# Editing an antibody against diphthamide biosynthesis protein 3

The surface this antibody Fv covers on *Neurospora crassa* diphthamide biosynthesis protein 3 is mostly strands and loops. Prolines, cysteines, tyrosines and a leucine offer nonpolar contact, while aspartates and a lysine add charge.

Target sequence: MSDEEYSIYDEVEIEDMTYDPALQTYSYPCPCGDKFEIALADLQDGQDIAVCPSCSLMVRVIFEVDNLPKAPDAAASIAVSA

Starting design: VH: QVQLQESGPGLVKPSETLSLTCTVSGFSINDGFWHWVRQAPGKGLEWLGVIFLEIYVNYNTPFTSRLTISVDTSKNQFSLKLSSVTAADTAVYYCARSEETWFDHWGQGTLVTVSS VL: EIVLTQSPDFQSVTPKEKVTITCRASQSVSKWLHWYQQKPDQSPKLLIKHATESVSGIPSRFSGSGSGTDFTLTINSLEAEDAATYYCQQNYSSPRTFGQGTKLEIK

Structure prediction before any mutation:
């Protein structure tokens, strides 16, 4: 495995991100003018890559899973995607 | 070391198109976000827009109908075209680079005067 | 659009004095505010990034503070070479915007 799993543009601390409780999404400003985004549920599922939907750059989110807000039921999320 | 240099006509007639080119050296044009910023005489700085790679552009709202930013990767350059200019478009035009949320490199600026 | 309002617009200052310049955002920009110095006939130069972070090659007399909507640039012992116009800039939300500028002149 290489030192980089993806073409990671930067690493960001989750405390520097903005959390939207209604969307349950963390965001961080992208140099392109849009925002990197990652859902709380994805962080709880072990994902740590936030992606800018406009320019597709990626940042790695530095966080401790035990410090995350409690997510809605993961089983309900799975049912929706089925 | 990174250098950015603006070039183009210094005088443009009203209603015509202002066209500038920024030549980039020391970095590939594919490494960073490339901006145009202008400054009317005696006034402050105004962000015009950004281009990333050849695909993503984002323009400041008042300019969306008049502004085109493009890249020529083979020449390591990016360009600005501003159509239908008026005297209000007289300014020093800067090209700039960002990697993160601030502008880390600037061109020296070129004055463009819009006059009949 | 986020409007950045600087204060004062102009200030005449004496060398070795402490100078403060403020920037107020119309809505929160968190820490995503940067300060630039522009000397006459020159392009802007970055002084402070992320509201408070120093920049390599910038004298330690320059410092920044604040977060959210209220930010301050401080020059702790003004030197004659610091006569310039200073701008704050936010990149929290598109479009990127600058304050109107603060011009410092030496008495």
């Amino acid at each position: 495995m290489s030192d980089e799993e993806y073409s990671i543009y930067d690493e960001v601390e989750i405390e520097d991100m903005t959390y939207d409780p209604a969307l349950q999404t963390y965001s961080y400003p992208c140099p392109c003018g849009d925002k990197f985004e990652i859902a709380l549920a994805d962080l709880q599922d072990g994902q740590d890559i936030a992606v800018c939907p406009s320019c597709s750059l990626m940042v790695r989110v530095i966080f401790e899973v035990d410090n995350l807000p409690k997510a809605p039921d993961a089983a309900a999320s799975i049912a929706v995607s089925a | 070391q990174v250098q950015l240099q603006e070039s183009g006509p210094g005088l443009v007639k009203p209603s015509e198109t202002l066209s500038l080119t920024c030549t980039v050296s020391g970095f590939s044009i594919n490494d960073g976000f490339w901006h145009w910023v202008r400054q009317a005489p005696g006034k402050g700085l105004e962000w015009l827009g950004v281009i990333f790679l050849e695909i993503y552009v984002n323009y400041n709202t008042p300019f969306t109908s008049r502004l085109t930013i493009s890249v020529d990767t083979s020449k390591n350059q990016f360009s600005l075209k501003l159509s239908s200019v008026t005297a209000a478009d007289t300014a020093v035009y800067y090209c700039a680079r960002s990697e993160e949320t601030w502008f880390d490199h600037w061109g020296q600026g070129t004055l463009v005067t819009v006059s009949s | 659009e986020i409007v950045l309002t600087q204060s004062p617009d102009f200030q005449s200052v004496t060398p070795k004095e402490k100078v403060t310049i403020t920037c107020r955002a119309s809505q929160s920009v968190s820490k995503w505010l940067h300060w630039y110095q522009q000397k006459p006939d020159q392009s802007p130069k970055l002084l402070i990034k992320h509201a408070t972070e120093s920049v390599s090659g910038i004298p330690s007399r320059f410092s920044g503070s604040g977060s959210g909507t209220d930010f301050t640039l401080t020059i702790n012992s003004l030197e004659a070479e610091d006569a310039a116009t200073y701008y704050c800039q936010q990149n929290y939300s598109s479009p990127r915007t600058f304050g109107q500028g603060t011009k410092l002149e030496i008495k």

Every structure and outcome here comes from computer prediction, with no binding measured. Binder residues carry H: for the heavy chain or L: for the light, numbered sequentially along each; target residues have no prefix. Each round edits the incumbent, the best design so far.

## Round 1: H:Y56L

H:Tyr56 rests against Cys55. What is the verdict on leucine here?

Result: Unfavourable; predicted binding goes down. The model cannot place the binder reliably, so contacts offer no explanation.

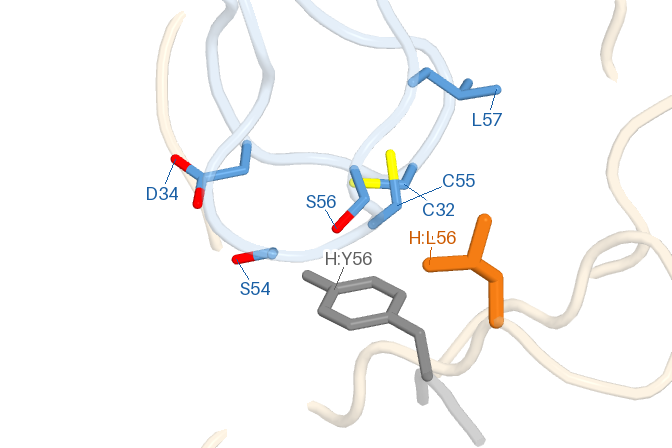
H:Y56L near Cys32, Ser54 and Cys55, with the old side chain gray, the new one orange and target residues blue. Each close-up shows one of several predicted models, with close polar atoms joined by dashes; the discussion ignores those that don't recur across predictions.

## Round 2: L:K31R/L:Y92S

L:Lys31 forms a salt bridge with Asp16, while L:Tyr92 hydrogen-bonds to Thr18 and makes a backbone bond with Lys35. Do arginine and serine make a stronger or weaker binder?

Result: Weaker, by prediction. No dependable pose emerges. Arginine keeps the charge, making the lost tyrosine a plausible but unproven cause.

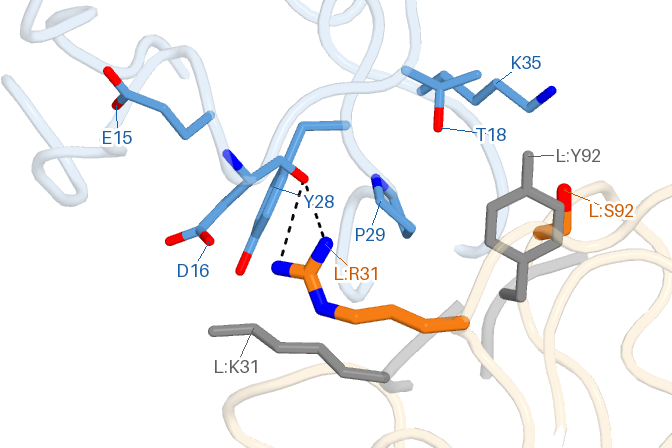
L:K31R/L:Y92S with Asp16, Thr18 and Lys35.

## Round 3: L:W32F

L:Trp32 lies against Tyr28 and Pro29. Where does the phenylalanine variant stand?

Result: Ahead in predicted binding, and it becomes the incumbent. Phenylalanine keeps both partners, suggesting that the smaller ring fits this patch more comfortably.

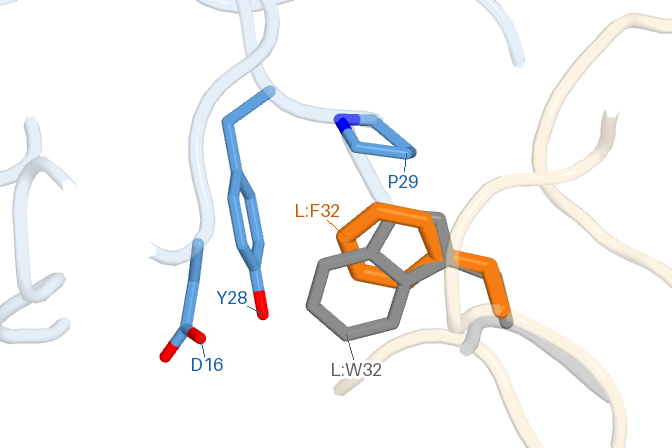
L:W32F with Asp16, Tyr28 and Pro29.

## Round 4: L:S54L

L:Ser54 has no consistent contact with the target. Does leucine disrupt or promote association?

Result: Modelled association is essentially unaffected, and the incumbent stays. Leucine finds no partner either, probably being too far away.

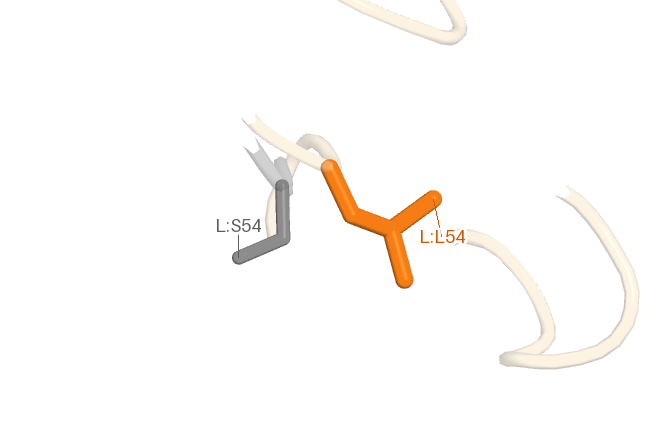
L:S54L, with no target residue close enough to draw.

## Round 5: L:F32W/L:R96Y

L:Phe32 touches Tyr28 and Pro29, and L:Arg96 hydrogen-bonds to the Pro31 backbone. Do tryptophan and tyrosine lose or gain affinity?

Result: Predicted affinity is preserved; neither edit is kept. Tryptophan holds the same partners, and L:Tyr96 bonds to the backbones of Cys30, Pro31 and Gly33, while L:Tyr92 loses Thr18. Given round 3, the new tyrosine may be offsetting a cost from tryptophan.

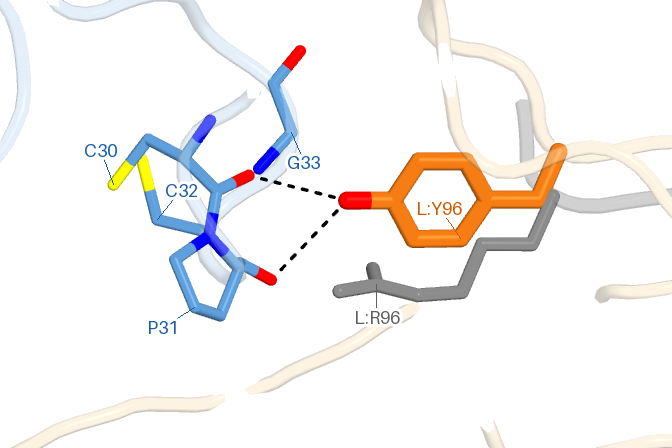
L:R96Y with Cys30, Pro31 and Gly33.

## Round 6: H:E100D/L:Y92L

H:Glu100 sits near the similarly negative Asp10, and L:Tyr92 bonds with Thr18 and Lys35. Is the version with aspartate and leucine a better or poorer binder?

Result: Poorer, the model predicts. Aspartate leaves the like charges together. Leucine meets Pro29 and keeps the backbone bond with Lys35, but cannot bond to Thr18, and L:Ser94 leaves Gly33. Either edit could be responsible.

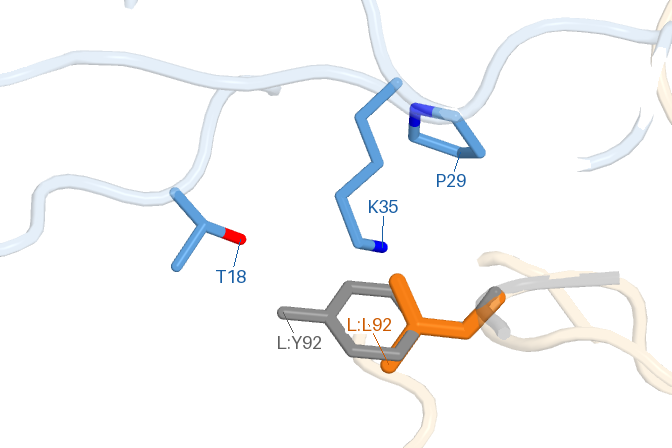
L:Y92L with Thr18, Pro29 and Lys35.

## Round 7: H:F33P/L:Y92R

H:Phe33 nestles among Tyr9, Pro31, Cys32 and Leu57, while L:Tyr92 holds Thr18 and Lys35. What verdict do proline and arginine earn?

Result: Very unfavourable; predicted binding falls sharply. The pose is too uncertain to read, though removing two interface rings at once plausibly costs much of the fit.

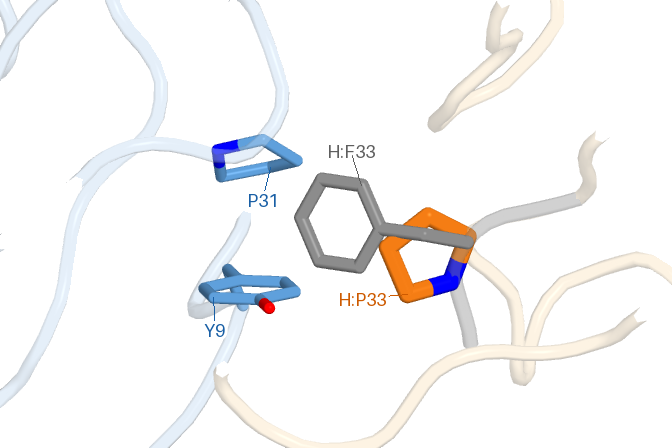
H:F33P with Tyr9 and Pro31, the old binder overlaid on the new pose.

## Round 8: L:Y92G

L:Tyr92, partner to Thr18 and Lys35, now changes alone. Is the binder stronger or weaker with glycine?

Result: Weaker in the model. Glycine only grazes Pro29 and Lys35. Tyrosine appears to matter, perhaps through its bulk, its hydroxyl or a less flexible loop.

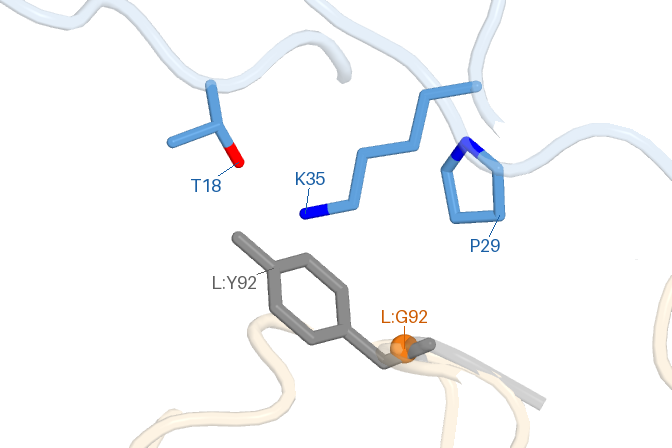
L:Y92G with Thr18, Pro29 and Lys35.

## Round 9: H:F33T/L:H50Y

H:Phe33 contacts Tyr9, Pro31, Cys32 and Leu57, whereas L:His50 just brushes Tyr28. Where do threonine and tyrosine leave the design?

Result: Level in predicted binding, so the incumbent stays. The binder shifts: threonine bonds to Tyr9 and touches Pro31, while L:Tyr50 bonds to Tyr28 and touches Asp16. These gains may balance the losses, which include the bonds from H:Glu99 to Tyr9 and L:Tyr92 to Thr18.

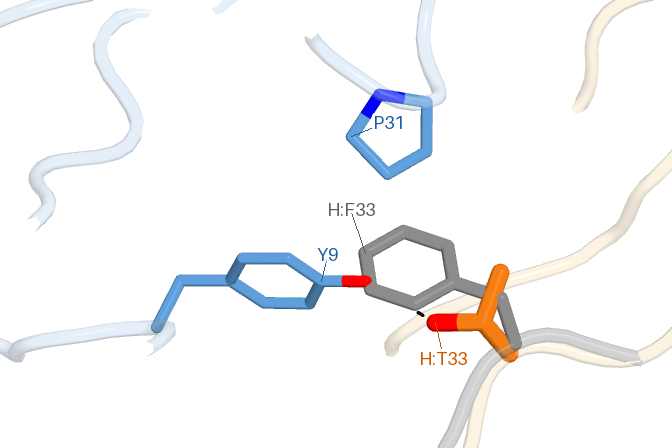
H:F33T with Tyr9 and Pro31, the old binder overlaid on the new pose.

## Round 10: H:E100K/L:F32W

H:Glu100 faces Asp10, and L:Phe32 covers Tyr28 and Pro29. Is affinity lost or gained with lysine and tryptophan?

Result: Predicted affinity is lost. Lysine forms a salt bridge with Asp10 and tryptophan reaches Asp16, but the bonds from H:Asn58 to the Cys32 backbone and L:Tyr92 to Thr18 disappear. The new charge pair seemingly fails to cover tryptophan's cost.

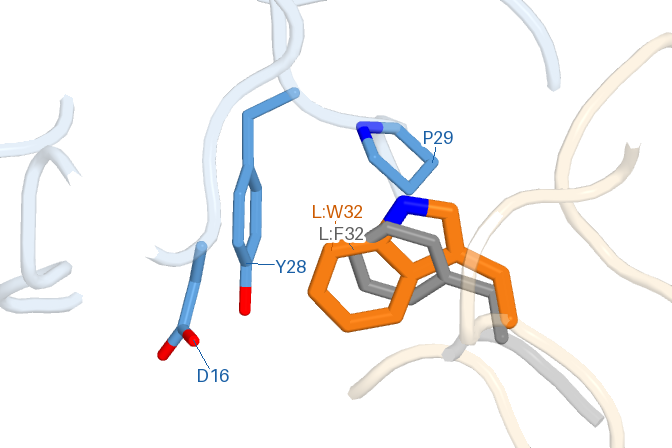
L:F32W with Asp16, Tyr28 and Pro29.

## Round 11: H:F52V/H:Y56W

H:Phe52 meets Cys55 and Leu57. H:Tyr56 lies over Cys32, Ser54 and Cys55, bonding to the Cys32 backbone. Do valine and tryptophan make a better or poorer binder?

Result: The two designs are predicted to be on par, and the incumbent stays. Valine adds Cys32, while tryptophan bonds to the Ser54 backbone instead. Shrinking one side chain may compensate for enlarging the other.

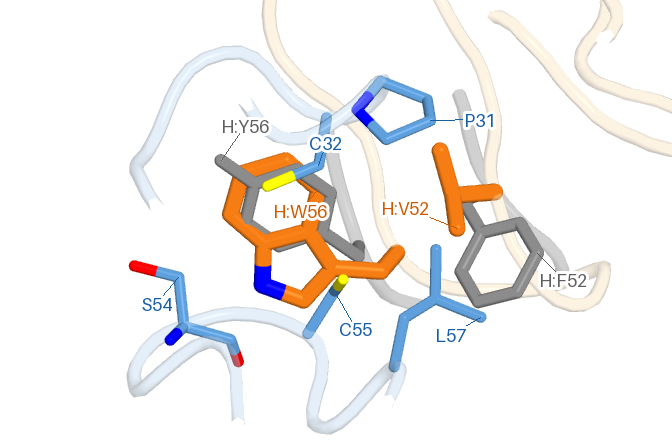
H:F52V/H:Y56W with Cys32, Ser54, Cys55 and Leu57.

## Round 12: L:F32I/L:S94L

L:Phe32 sits on Tyr28 and Pro29, and L:Ser94 on Gly33. What is the verdict on isoleucine and leucine?

Result: Unfavourable; computed binding drops. Leucine keeps Gly33, but isoleucine misses Tyr28, and L:Lys31 loses its salt bridge to Asp16. A flat ring may suit Tyr28 better, although the edits are not separated.

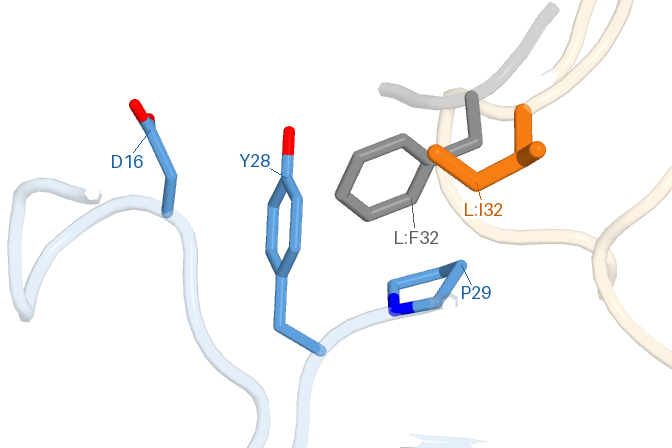
L:F32I with Asp16, Tyr28 and Pro29.

## Round 13: H:E100F/L:R96F

H:Glu100 neighbours Asp10, and L:Arg96 bonds to the Pro31 backbone. Is the binder stronger or weaker with phenylalanine at both?

Result: Far stronger by prediction, making this the incumbent. H:Phe100 leans on Asp10 and L:Phe96 on Gly33. Relieving repulsion and avoiding the cost of burying charges could both help, but neither edit can claim the credit alone.

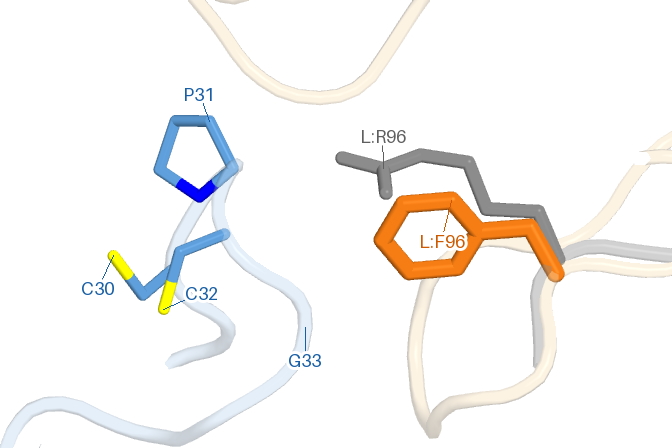
L:R96F with Pro31, Cys32 and Gly33.

## Round 14: H:Y56H/L:S93D

H:Tyr56 covers Cys32, Ser54 and Cys55, while L:Ser93 scarcely reaches Lys35. Where does the variant with histidine and aspartate stand?

Result: Slightly ahead in predicted binding; both edits carry forward. Histidine retains Cys32 and Ser54, and aspartate forms a salt bridge with Lys35, a plausible though not isolated source of the gain.

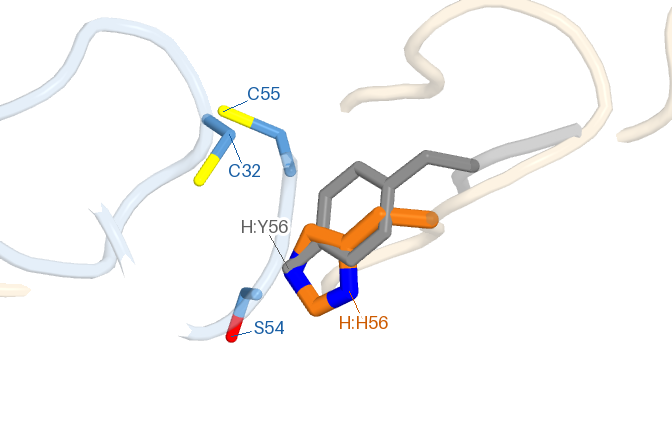
H:Y56H with Cys32, Ser54 and Cys55.

## Round 15: H:H56Y/L:F32W

H:His56 touches Cys32 and Ser54, and L:Phe32 touches Tyr28 and Pro29. Does restoring tyrosine and tryptophan disrupt or promote association?

Result: Modelled association is disrupted. Tyrosine adds Cys55 and tryptophan adds Asp16, yet H:Phe52 loses Cys55, H:Phe100 loses Tyr9 and L:Tyr92 loses Thr18. The larger rings may gain contact at the expense of other residues.

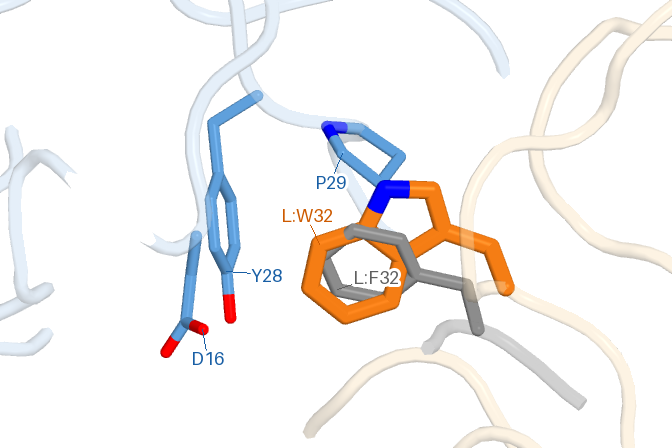
L:F32W with Asp16, Tyr28 and Pro29.

## Round 16: H:D31S

H:Asp31 has no lasting target partner. Does serine lose or gain affinity?

Result: Expected affinity is preserved, and the edit is not kept. Serine also stays clear of the target. H:Ile55 picks up Cys55, to no evident benefit.

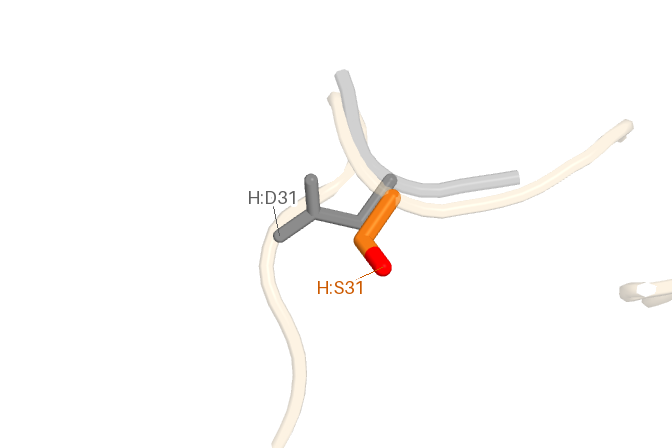
H:D31S, with no target residue close enough to draw.

## Round 17: H:H56L

H:His56 rests on Cys32 and Ser54. Is the leucine version a better or poorer binder?

Result: On par in the model, so histidine stays. Leucine keeps both partners and adds Cys55, while H:Phe100 loses Tyr9. Leucine fares worse against tyrosine in round 1, so its effect may depend on the surrounding design.

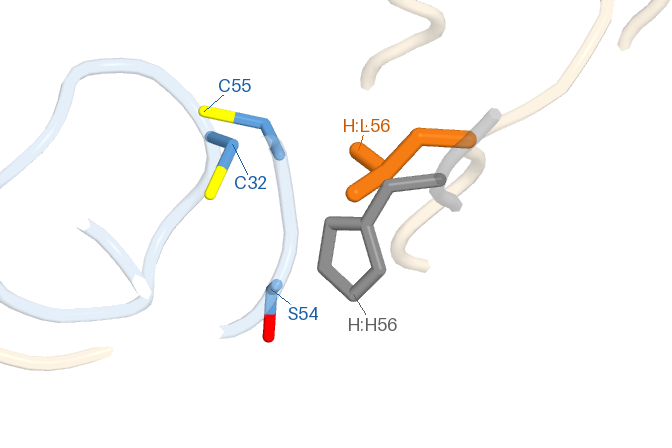
H:H56L with Cys32, Ser54 and Cys55.

## Round 18: H:H56Y/L:D93G

H:His56 meets Cys32 and Ser54, and L:Asp93 pairs with Lys35. What verdict do tyrosine and glycine receive?

Result: Very unfavourable; predicted binding drops steeply. Tyrosine adds Cys55, but glycine merely skims Gly33 and Lys35, and L:Tyr92 loses Thr18. Round 15 shares H:H56Y and falls less, which suggests that the missing salt bridge or a looser loop contributes.

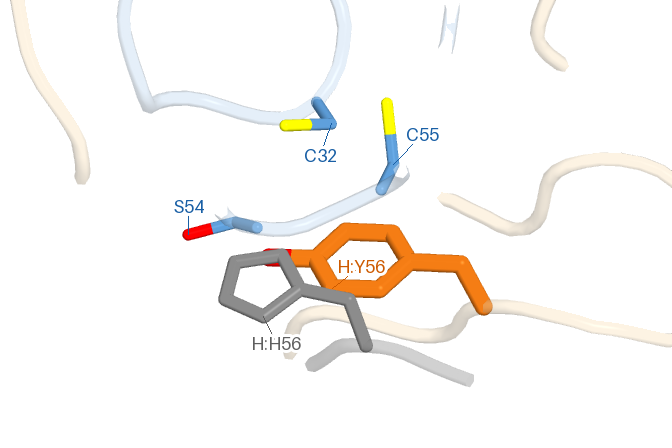
H:H56Y with Cys32, Ser54 and Cys55.

## Round 19: H:F103I

H:Phe103 makes no regular contact with the target. Is the binder stronger or weaker with isoleucine?

Result: Slightly stronger by prediction, and the edit is kept. Isoleucine does not engage the target either, so contacts leave the gain unexplained.

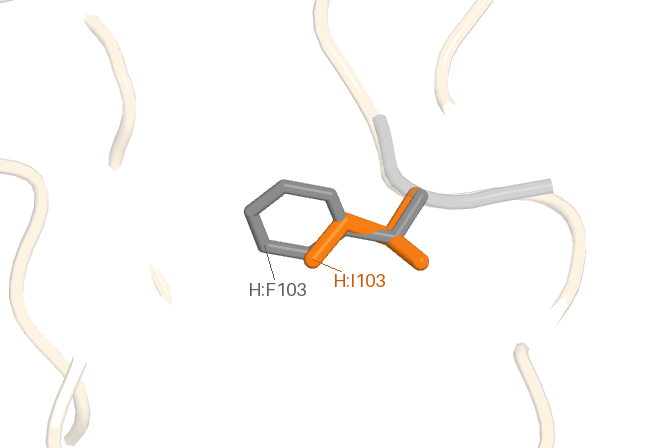
H:F103I, with no target residue close enough to draw.

## The resulting design

The best design combines H:Y56H/H:E100F/H:F103I with L:W32F/L:S93D/L:R96F. It is predicted to bind far better than the start, through a confidently modelled interface.

Final sequence: VH: QVQLQESGPGLVKPSETLSLTCTVSGFSINDGFWHWVRQAPGKGLEWLGVIFLEIHVNYNTPFTSRLTISVDTSKNQFSLKLSSVTAADTAVYYCARSEFTWIDHWGQGTLVTVSS VL: EIVLTQSPDFQSVTPKEKVTITCRASQSVSKFLHWYQQKPDQSPKLLIKHATESVSGIPSRFSGSGSGTDFTLTINSLEAEDAATYYCQQNYDSPFTFGQGTKLEIK

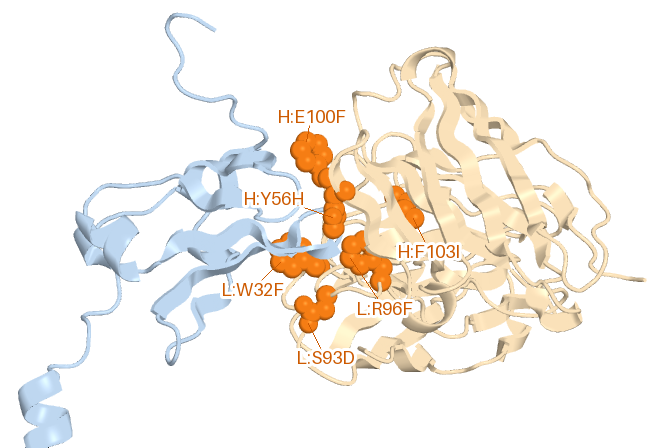
The whole final complex, target pale blue and binder pale orange, with side chains that differ from the start as orange spheres.

## What this target wants

The predictions favour nonpolar cover over Pro31, Cys32, Cys55 and Leu57, supplied mainly by H:Phe33 and H:Phe52, although paired edits can replace either at little cost. Nearby, H:56 accepts histidine or leucine in the later design.

On the light chain, they favour phenylalanine at L:32 against Tyr28 and Pro29, and tyrosine at L:92 beside Thr18 and Lys35. Complementary charges accompany these rings, with L:Lys31 facing Asp16 and L:Asp93 facing Lys35. The largest predicted gain comes from replacing the charges at H:100 and L:96 with phenylalanines together.

The predictions argue against tryptophan at L:32 and against replacing L:Tyr92. On the weaker evidence of paired edits, they also discourage proline at H:33, isoleucine at L:32 and glycine at L:93. Judge any new contact by what the rest of the interface gives up to make it.